The antibody Fv covered a mostly helical patch on an XRE family transcriptional regulator from Corynebacterium. The patch ran from a short loop into neighboring helices and presented threonines, charged side chains and some nonpolar surface. All structures and outcomes described here were computed, and none was checked by experiment.

Target sequence: MKNARECNSGRFLLSLNEIDLVKRRHKISTITELEGITGITRKTWREALATREPKPAVLQALAGLGARPNRVLVADDLQQAVA

Starting antibody: VH: EVQLQQSGAELVRAGSSVKMSCKASGYNFTYRDMNWVKQRPGQGLEWIGYIVPYKDKTKYNEKFKGKTTLTVDKSSSTAYMQLRSLTSEDSAVYFCAREFDTTPYPGFDYWGQGTTLTVSS VL: DIQMTQTTSSLSASLGDRVTISCRASQDISRYLNWYQQKPDGTVKLLIYYASRLQSGVPSRFSGSGSGTDYSLTISNLEQEDIATYFCQQTKGDLYTFGGGTKLEIK

Predicted complex (target, then binder):
Amino acid sequence: MKNARECNSGRFLLSLNEIDLVKRRHKISTITELEGITGITRKTWREALATREPKPAVLQALAGLGARPNRVLVADDLQQAVA
Amino acid sequence: EVQLQQSGAELVRAGSSVKMSCKASGYNFTYRDMNWVKQRPGQGLEWIGYIVPYKDKTKYNEKFKGKTTLTVDKSSSTAYMQLRSLTSEDSAVYFCAREFDTTPYPGFDYWGQGTTLTVSS
Amino acid sequence: DIQMTQTTSSLSASLGDRVTISCRASQDISRYLNWYQQKPDGTVKLLIYYASRLQSGVPSRFSGSGSGTDYSLTISNLEQEDIATYFCQQTKGDLYTFGGGTKLEIK
Repeated sequence: MKNARECNSGRFLLSLNEIDLVKRRHKISTITELEGITGITRKTWREALATREPKPAVLQALAGLGARPNRVLVADDLQQAVA
Repeated sequence: EVQLQQSGAELVRAGSSVKMSCKASGYNFTYRDMNWVKQRPGQGLEWIGYIVPYKDKTKYNEKFKGKTTLTVDKSSSTAYMQLRSLTSEDSAVYFCAREFDTTPYPGFDYWGQGTTLTVSS
Repeated sequence: DIQMTQTTSSLSASLGDRVTISCRASQDISRYLNWYQQKPDGTVKLLIYYASRLQSGVPSRFSGSGSGTDYSLTISNLEQEDIATYFCQQTKGDLYTFGGGTKLEIK
């Protein structure tokens, strides 16, 4: 990262919108229901939804629920550090 | 519409046990935690614990572990709380309260009307 | 365990006033703080979750703020129906704990 065009964070975040669509498609309304259906603990789901960190196990579970590969991640918009 | 209907007031003798109920309707009971809260006059609110219906798993406030047993009947969408070895300190209003659980930020979004327990000597 | 303190146990205010109810945690709770309203008939409802998020169906005259250990609930334009006891609750720890409550009366 040596020039003025360096990525600010260079990271991707989980798309809460795509997760919501996947949940609606499967009629999932709660995080506890996500645990029951996917086998991924609700602690892991809560962390993923609060931080949006795209851990491999969560991505695999979302893929299994039919999340779209080109929509499940979004670029980090610098999280509005100035705002 | 979500409703939590609790069983009626109880008057019981010290040393005995009581089991109160909380019947849920209007949502998928299996995948929402049910919490229980104690309120003595002038004492505020005290969290007792929760039960996870789909796993039949409980978590207790340590203060209540020897006092309480939480159970569910998924077929009737009903949660139960049993209190044993009752003393006057157990006289209170007891609430059931549903876990919010639609965001990563916990909270109790619906509460039952409360069950009043009076323990007589 | 995380203790929650509401130092004001009782508060009187006039209709139309702005009131602020305070809640302090014994350690950082990272905005995992809820506010509940208990009406005189004993009914309880959620007002605010995650320090500042308004629960559906709650009037916008209610607002929450704070971070770290210090949190507050503000009620603007006080109405008669706001006679109640207000409790804070932390959900950061494994043991959920409530503040002692602040009883609000309209004079």

HC and LC denote the antibody's heavy and light chains, each numbered sequentially rather than by an antibody numbering scheme.

In the starting model, HC Y31 lay against target T32 and E33 and made a backbone hydrogen bond to T30, which HC R32 also touched. HC D33 formed a salt bridge with target R42, while HC Y54 and K55 engaged target E35. From CDR-H3, HC D101 hydrogen-bonded to target I31 and T32 and paired with R46, and HC P104 rested on target R46, L49 and A50.

## Design 1: Tyrosines and a proline

The HC Y31F/Y54F/Y105F/P106S variant was built from the starting antibody and was predicted to be a far weaker binder. It could not be placed reliably on the target. Each phenylalanine kept a ring but lacked a hydroxyl, which at HC 54 would remove the means of hydrogen-bonding to target E35. HC Y105 had only grazed target A50, and HC P106 had no stable contact, although serine there might have loosened the loop. No single change could be blamed.

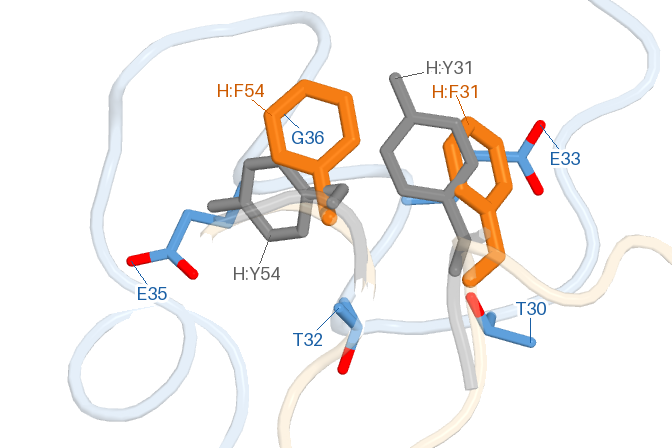
HC Y54F and Y31F, overlaid on the earlier design's pose near target T30, T32, E33, E35 and G36, with old side chains gray, new ones orange and target residues blue. Each close-up shows one of several predicted models, with close polar atoms joined by dashes; the discussion ignores those that don't recur across predictions.

## Design 2: CDR-H1, CDR-H3 and CDR-L3

For HC R32H/T103I/G107F with LC G93N, the predicted change in binding was a large decrease. Again no dependable complex emerged. HC R32 had touched target T30, HC T103 had brushed target I31, and neither glycine had made lasting contact. Glycine permits backbone angles that other residues resist, so replacing it may have distorted a loop.

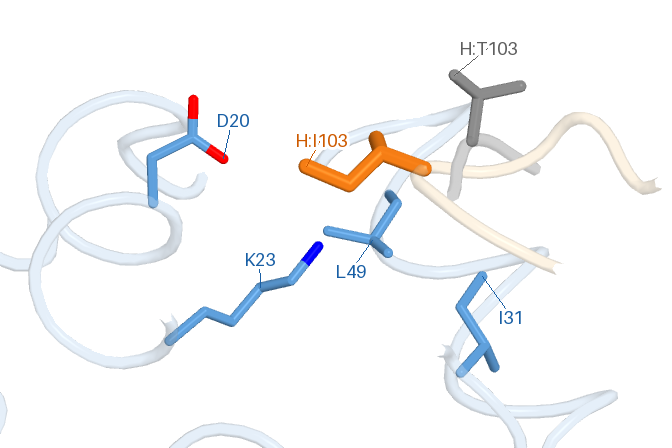
HC T103I beside target D20, K23, I31 and L49.

## Design 3: Histidine, lysine and phenylalanines

Next came HC R32H/P106K/G107F with LC Y96F, which was modelled as a looser binder than the starting antibody. HC H32 kept the contact with target T30, neither new phenylalanine reached the target, and HC K106 brought a positive charge near target R46. HC F100 and T103 gained packing on target T30 and L49, respectively, but HC D101 lost its packing on T30 and its hydrogen bonds to T32. That disturbance may have outweighed the gains, though its source among the changes was unclear.

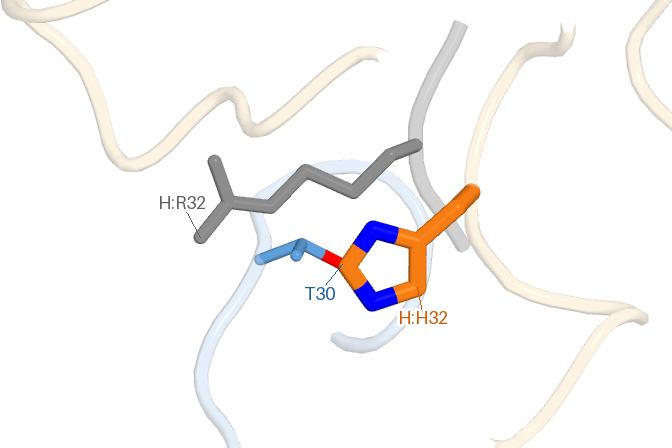
HC R32H next to target T30.

## Design 4: HC position 107

With HC G107P, predicted affinity held about steady. Neither residue touched the target consistently, but HC E99 gained a salt bridge with target R46, and HC P106 came to rest against the same arginine. Proline restricts the backbone and may have shifted CDR-H3. The added contacts brought no clear benefit, so the starting antibody remained the best design so far.

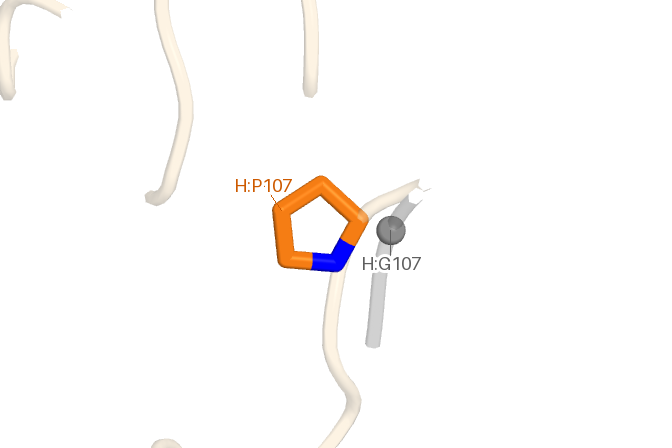
HC G107P, with no target residue near enough to show.

## Design 5: Across the heavy-chain loops

The changes HC Y31F/D33S/Y54F/P104Y greatly weakened predicted binding. The model found no trustworthy arrangement of the partners. Besides removing the tyrosine hydroxyls again, the set took away the charge with which HC D33 had paired with target R42. It also put a large ring where the compact HC P104 had met target R46, L49 and A50. Lost charge and crowding were both plausible causes.

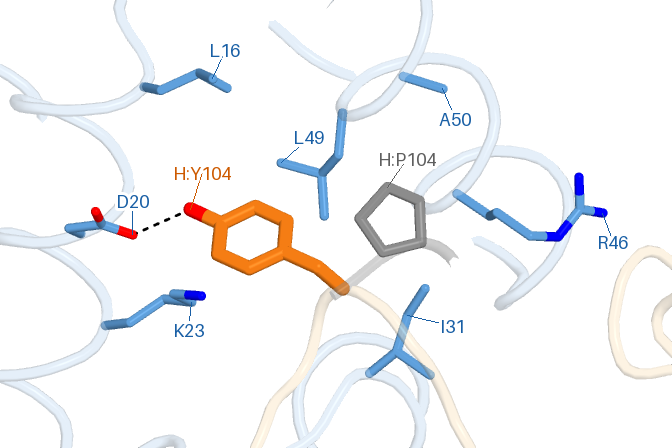
HC P104Y among target L16, D20, K23, I31, R46, L49 and A50.

## Design 6: HC position 106

Judged against the starting antibody, HC P106R had a firmer predicted hold on the target. The proline had made no steady contact, whereas the arginine lay against target R46. It also sat close to the positive charges of target R42 and R46, which would ordinarily be unfavorable. Arginines can stack their flat guanidinium groups, however, and nearby antibody carboxylates may have eased the repulsion. Contact alone seemed an incomplete explanation, since proline had reached target R46 in design 4 without benefit. This became the best design so far.

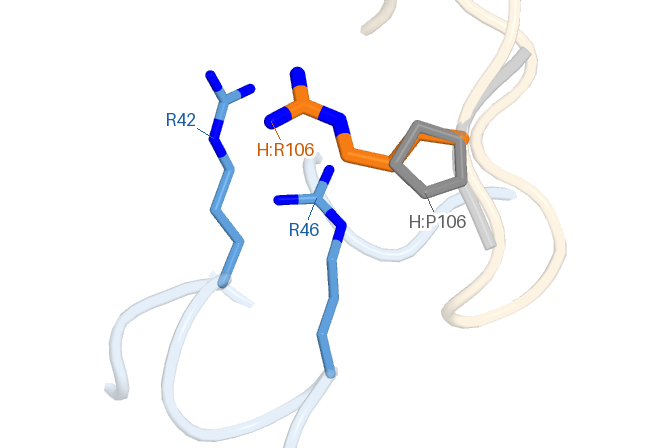
HC P106R alongside target R42 and R46.

## Design 7: LC position 93

LC G93N was added to the best design so far and gave a much weaker binder in the prediction. The glycine had no persistent target contact, yet the variant had no reliable binding pose, so contacts did not explain the result. The glycine may have been needed for the shape of CDR-L3 or its fit against the heavy chain. The same change might have sufficed to undermine design 2.

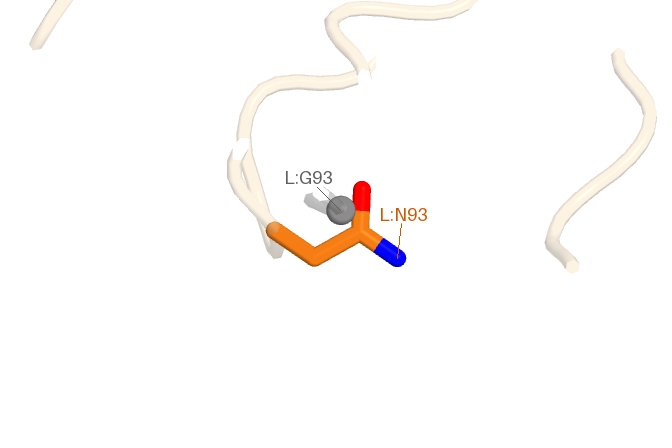
LC G93N, with no target residue within drawing range.

## Design 8: HC position 52

For HC V52L, the computed change in binding was negligible. Valine had only skimmed target T32 and R42, while the longer leucine settled against T32. Meanwhile, HC Y31 lost its backbone hydrogen bond to target T30, HC Y54 lost its contacts with target E35, and HC K57 approached the like charge of target R42. Gains and losses apparently balanced, and the change was not kept.

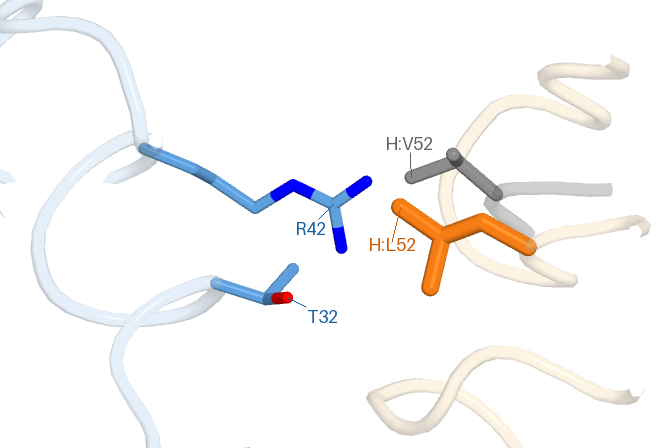
HC V52L near target T32 and R42.

## Design 9: Contact residues in each heavy-chain loop

The next design, HC Y31N/D33P/V52I/P104A, was expected to bind far more loosely than the best design so far. Its position on the target was uncertain. Asparagine and alanine offered less packing surface than HC Y31 and P104, while isoleucine enlarged the lightly engaged HC V52. Proline at HC 33 could not pair with target R42 and also constrained the backbone. These effects could not be separated.

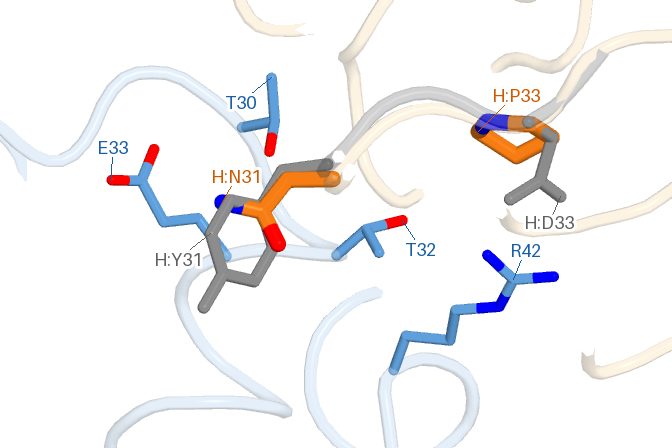
HC Y31N and D33P, superimposed on the earlier design's pose, with target T30, T32, E33 and R42.

## Design 10: Changes in both chains

As a result of HC R32H/V52L/G107P with LC Q55H, predicted affinity increased. HC H32 preserved the contact with target T30 and HC L52 packed against target T32, while HC P107 and LC H55, like their predecessors, made no steady contact. HC Y31 gained packing on target T30 and moved its backbone hydrogen bond from T30 to T32. HC D33 now paired with target R46 as well as R42, although HC Y54 let go of target E35.

HC V52L and G107P had each been neutral alone, and the other changes were never isolated, so the credit belonged to the combination. Fuller pairing with the target arginines may have helped. All of these changes joined HC P106R in the best design so far.

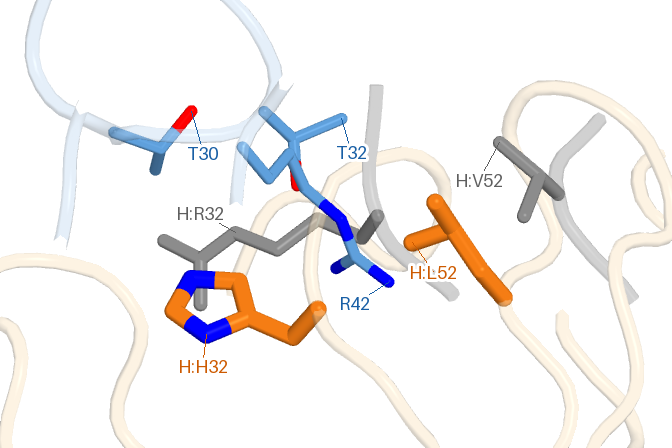
HC V52L and R32H with target T30, T32 and R42.

## Design 11: Acidic residues and a threonine

Introducing HC D33I/E99Y/D101S/T102A sharply weakened modelled binding. No convincing complex remained. HC D33, E99 and D101 had all formed salt bridges with target R46, and D33 also with R42, whereas their replacements were uncharged. HC D101 had additionally hydrogen-bonded to target I31 and T32, while HC T102 had made only glancing contacts. Dismantling the acidic cluster was the likeliest explanation.

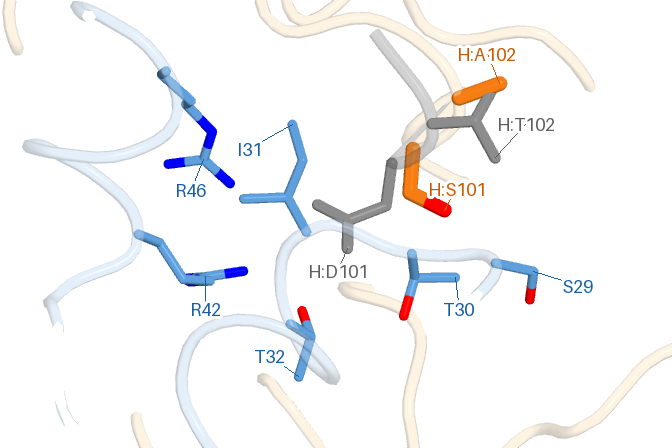
HC D101S and T102A, overlaid on the earlier design's pose, with target S29, T30, I31, T32, R42 and R46.

## Design 12: HC position 100

Compared with the best design so far, HC F100D was predicted to hold the target more firmly. Neither side chain made steady contact, so direct interactions did not account for the gain. An extra negative charge between HC E99 and D101 may have complemented the target's arginines from a distance, or altered the loop's preferred shape. The change was carried forward.

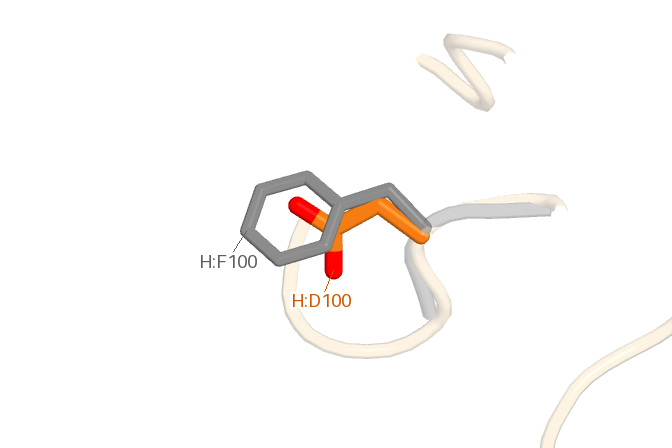
HC F100D, with no target residue close enough to appear.

## Design 13: HC position 104

The HC P104F variant, built from the new best design so far, was the weaker binder by prediction. Phenylalanine touched target R46, L49 and A50 just as proline had, but HC E99 lost its salt bridge with R46 and HC Y105 lost its packing on A50. The larger ring, or the loss of proline's rigidity, probably displaced neighboring parts of the loop.

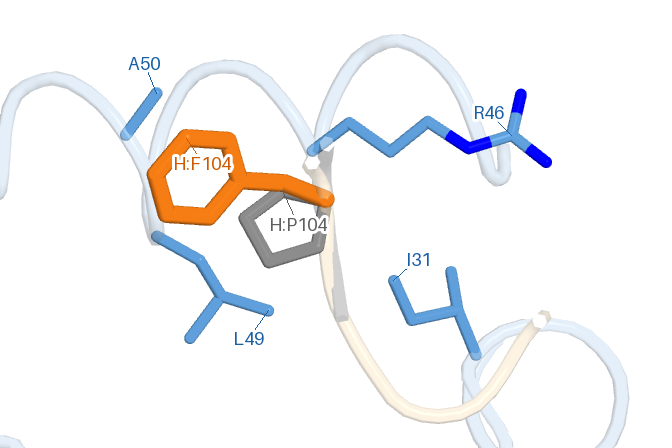
HC P104F beside target I31, R46, L49 and A50.

## Design 14: Charged residues and a tyrosine

For HC D33A/Y50L/D101M/R106K, the computed effect on binding was a steep decrease. The antibody could not be positioned with confidence. HC D33 and D101 had by then each paired with target R42 and R46, which neither alanine nor methionine could do. HC Y50 had only brushed target R42, and lysine at HC 106 kept the charge without arginine's flat stacking surface. Loss of the aspartates was the main suspect, as in design 11.

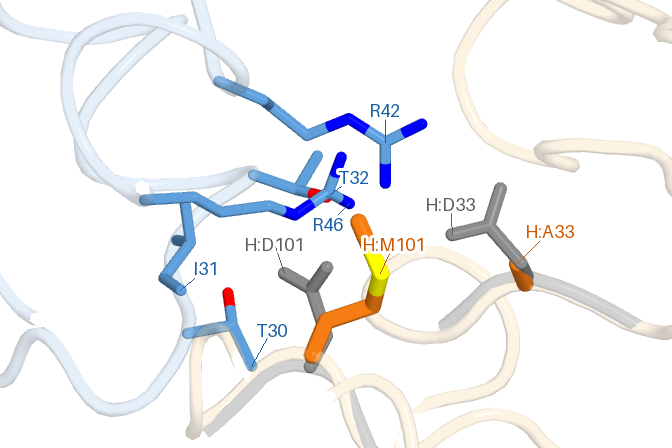
HC D101M and D33A, superimposed on the earlier design's pose, with target T30, I31, T32, R42 and R46.

## Design 15: HC position 31

HC Y31L was evaluated next and was predicted to bind about as tightly as the best design so far. Leucine reproduced the packing on target T30, T32 and E33 and kept the backbone hydrogen bond to T32. The position therefore seemed to need neither a ring nor a hydroxyl in this background. With no clear gain, tyrosine stayed.

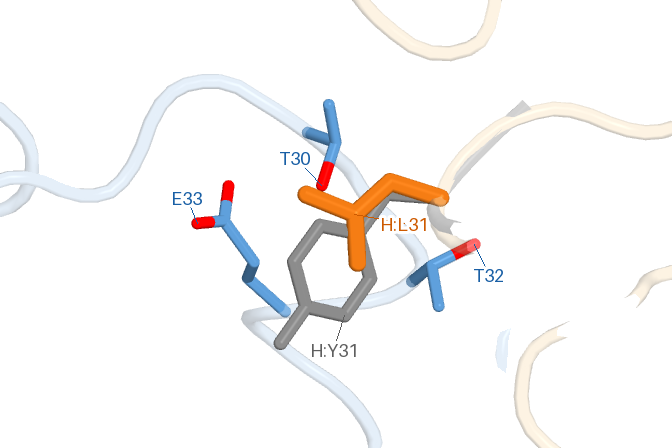
HC Y31L against target T30, T32 and E33.

## What the target wanted from a binder

The best design overall was design 12, carrying HC R32H/V52L/F100D/P106R/G107P and LC Q55H. Its interface was modelled with confidence, and it was predicted to bind far better than the starting antibody.

Final antibody: VH: EVQLQQSGAELVRAGSSVKMSCKASGYNFTYHDMNWVKQRPGQGLEWIGYILPYKDKTKYNEKFKGKTTLTVDKSSSTAYMQLRSLTSEDSAVYFCAREDDTTPYRPFDYWGQGTTLTVSS VL: DIQMTQTTSSLSASLGDRVTISCRASQDISRYLNWYQQKPDGTVKLLIYYASRLHSGVPSRFSGSGSGTDYSLTISNLEQEDIATYFCQQTKGDLYTFGGGTKLEIK

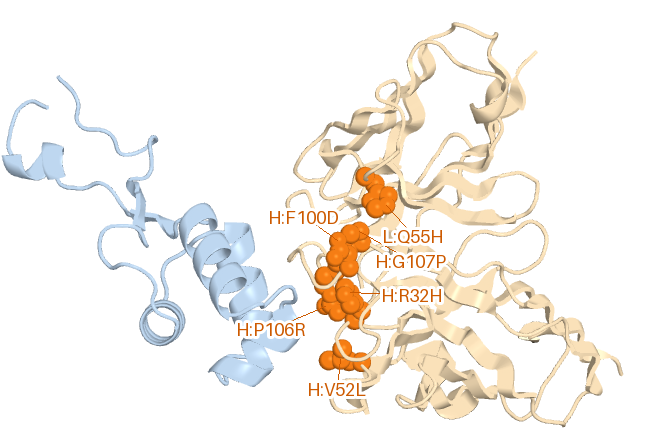
The whole final complex, with the target pale blue, the antibody pale orange and side chains that differ from the start shown as orange spheres.

The predictions favored acidic side chains facing target R42 and R46, supplied by HC D33, E99 and D101, with D101 also hydrogen-bonding to target I31 and T32. Aspartate at HC 100 helped without direct contact, and arginine at HC 106 helped despite its charge. Around target T30 to E33, the models accepted tyrosine or leucine at HC 31, histidine at HC 32 and leucine at HC 52, while contact with target E35 appeared dispensable. Against target R46, L49 and A50, they preferred a compact proline at HC 104.

The predictions argued against phenylalanine at HC 104 and asparagine in place of LC G93. They also disfavored every design that replaced HC D33 or D101, although neither aspartate was ever changed alone.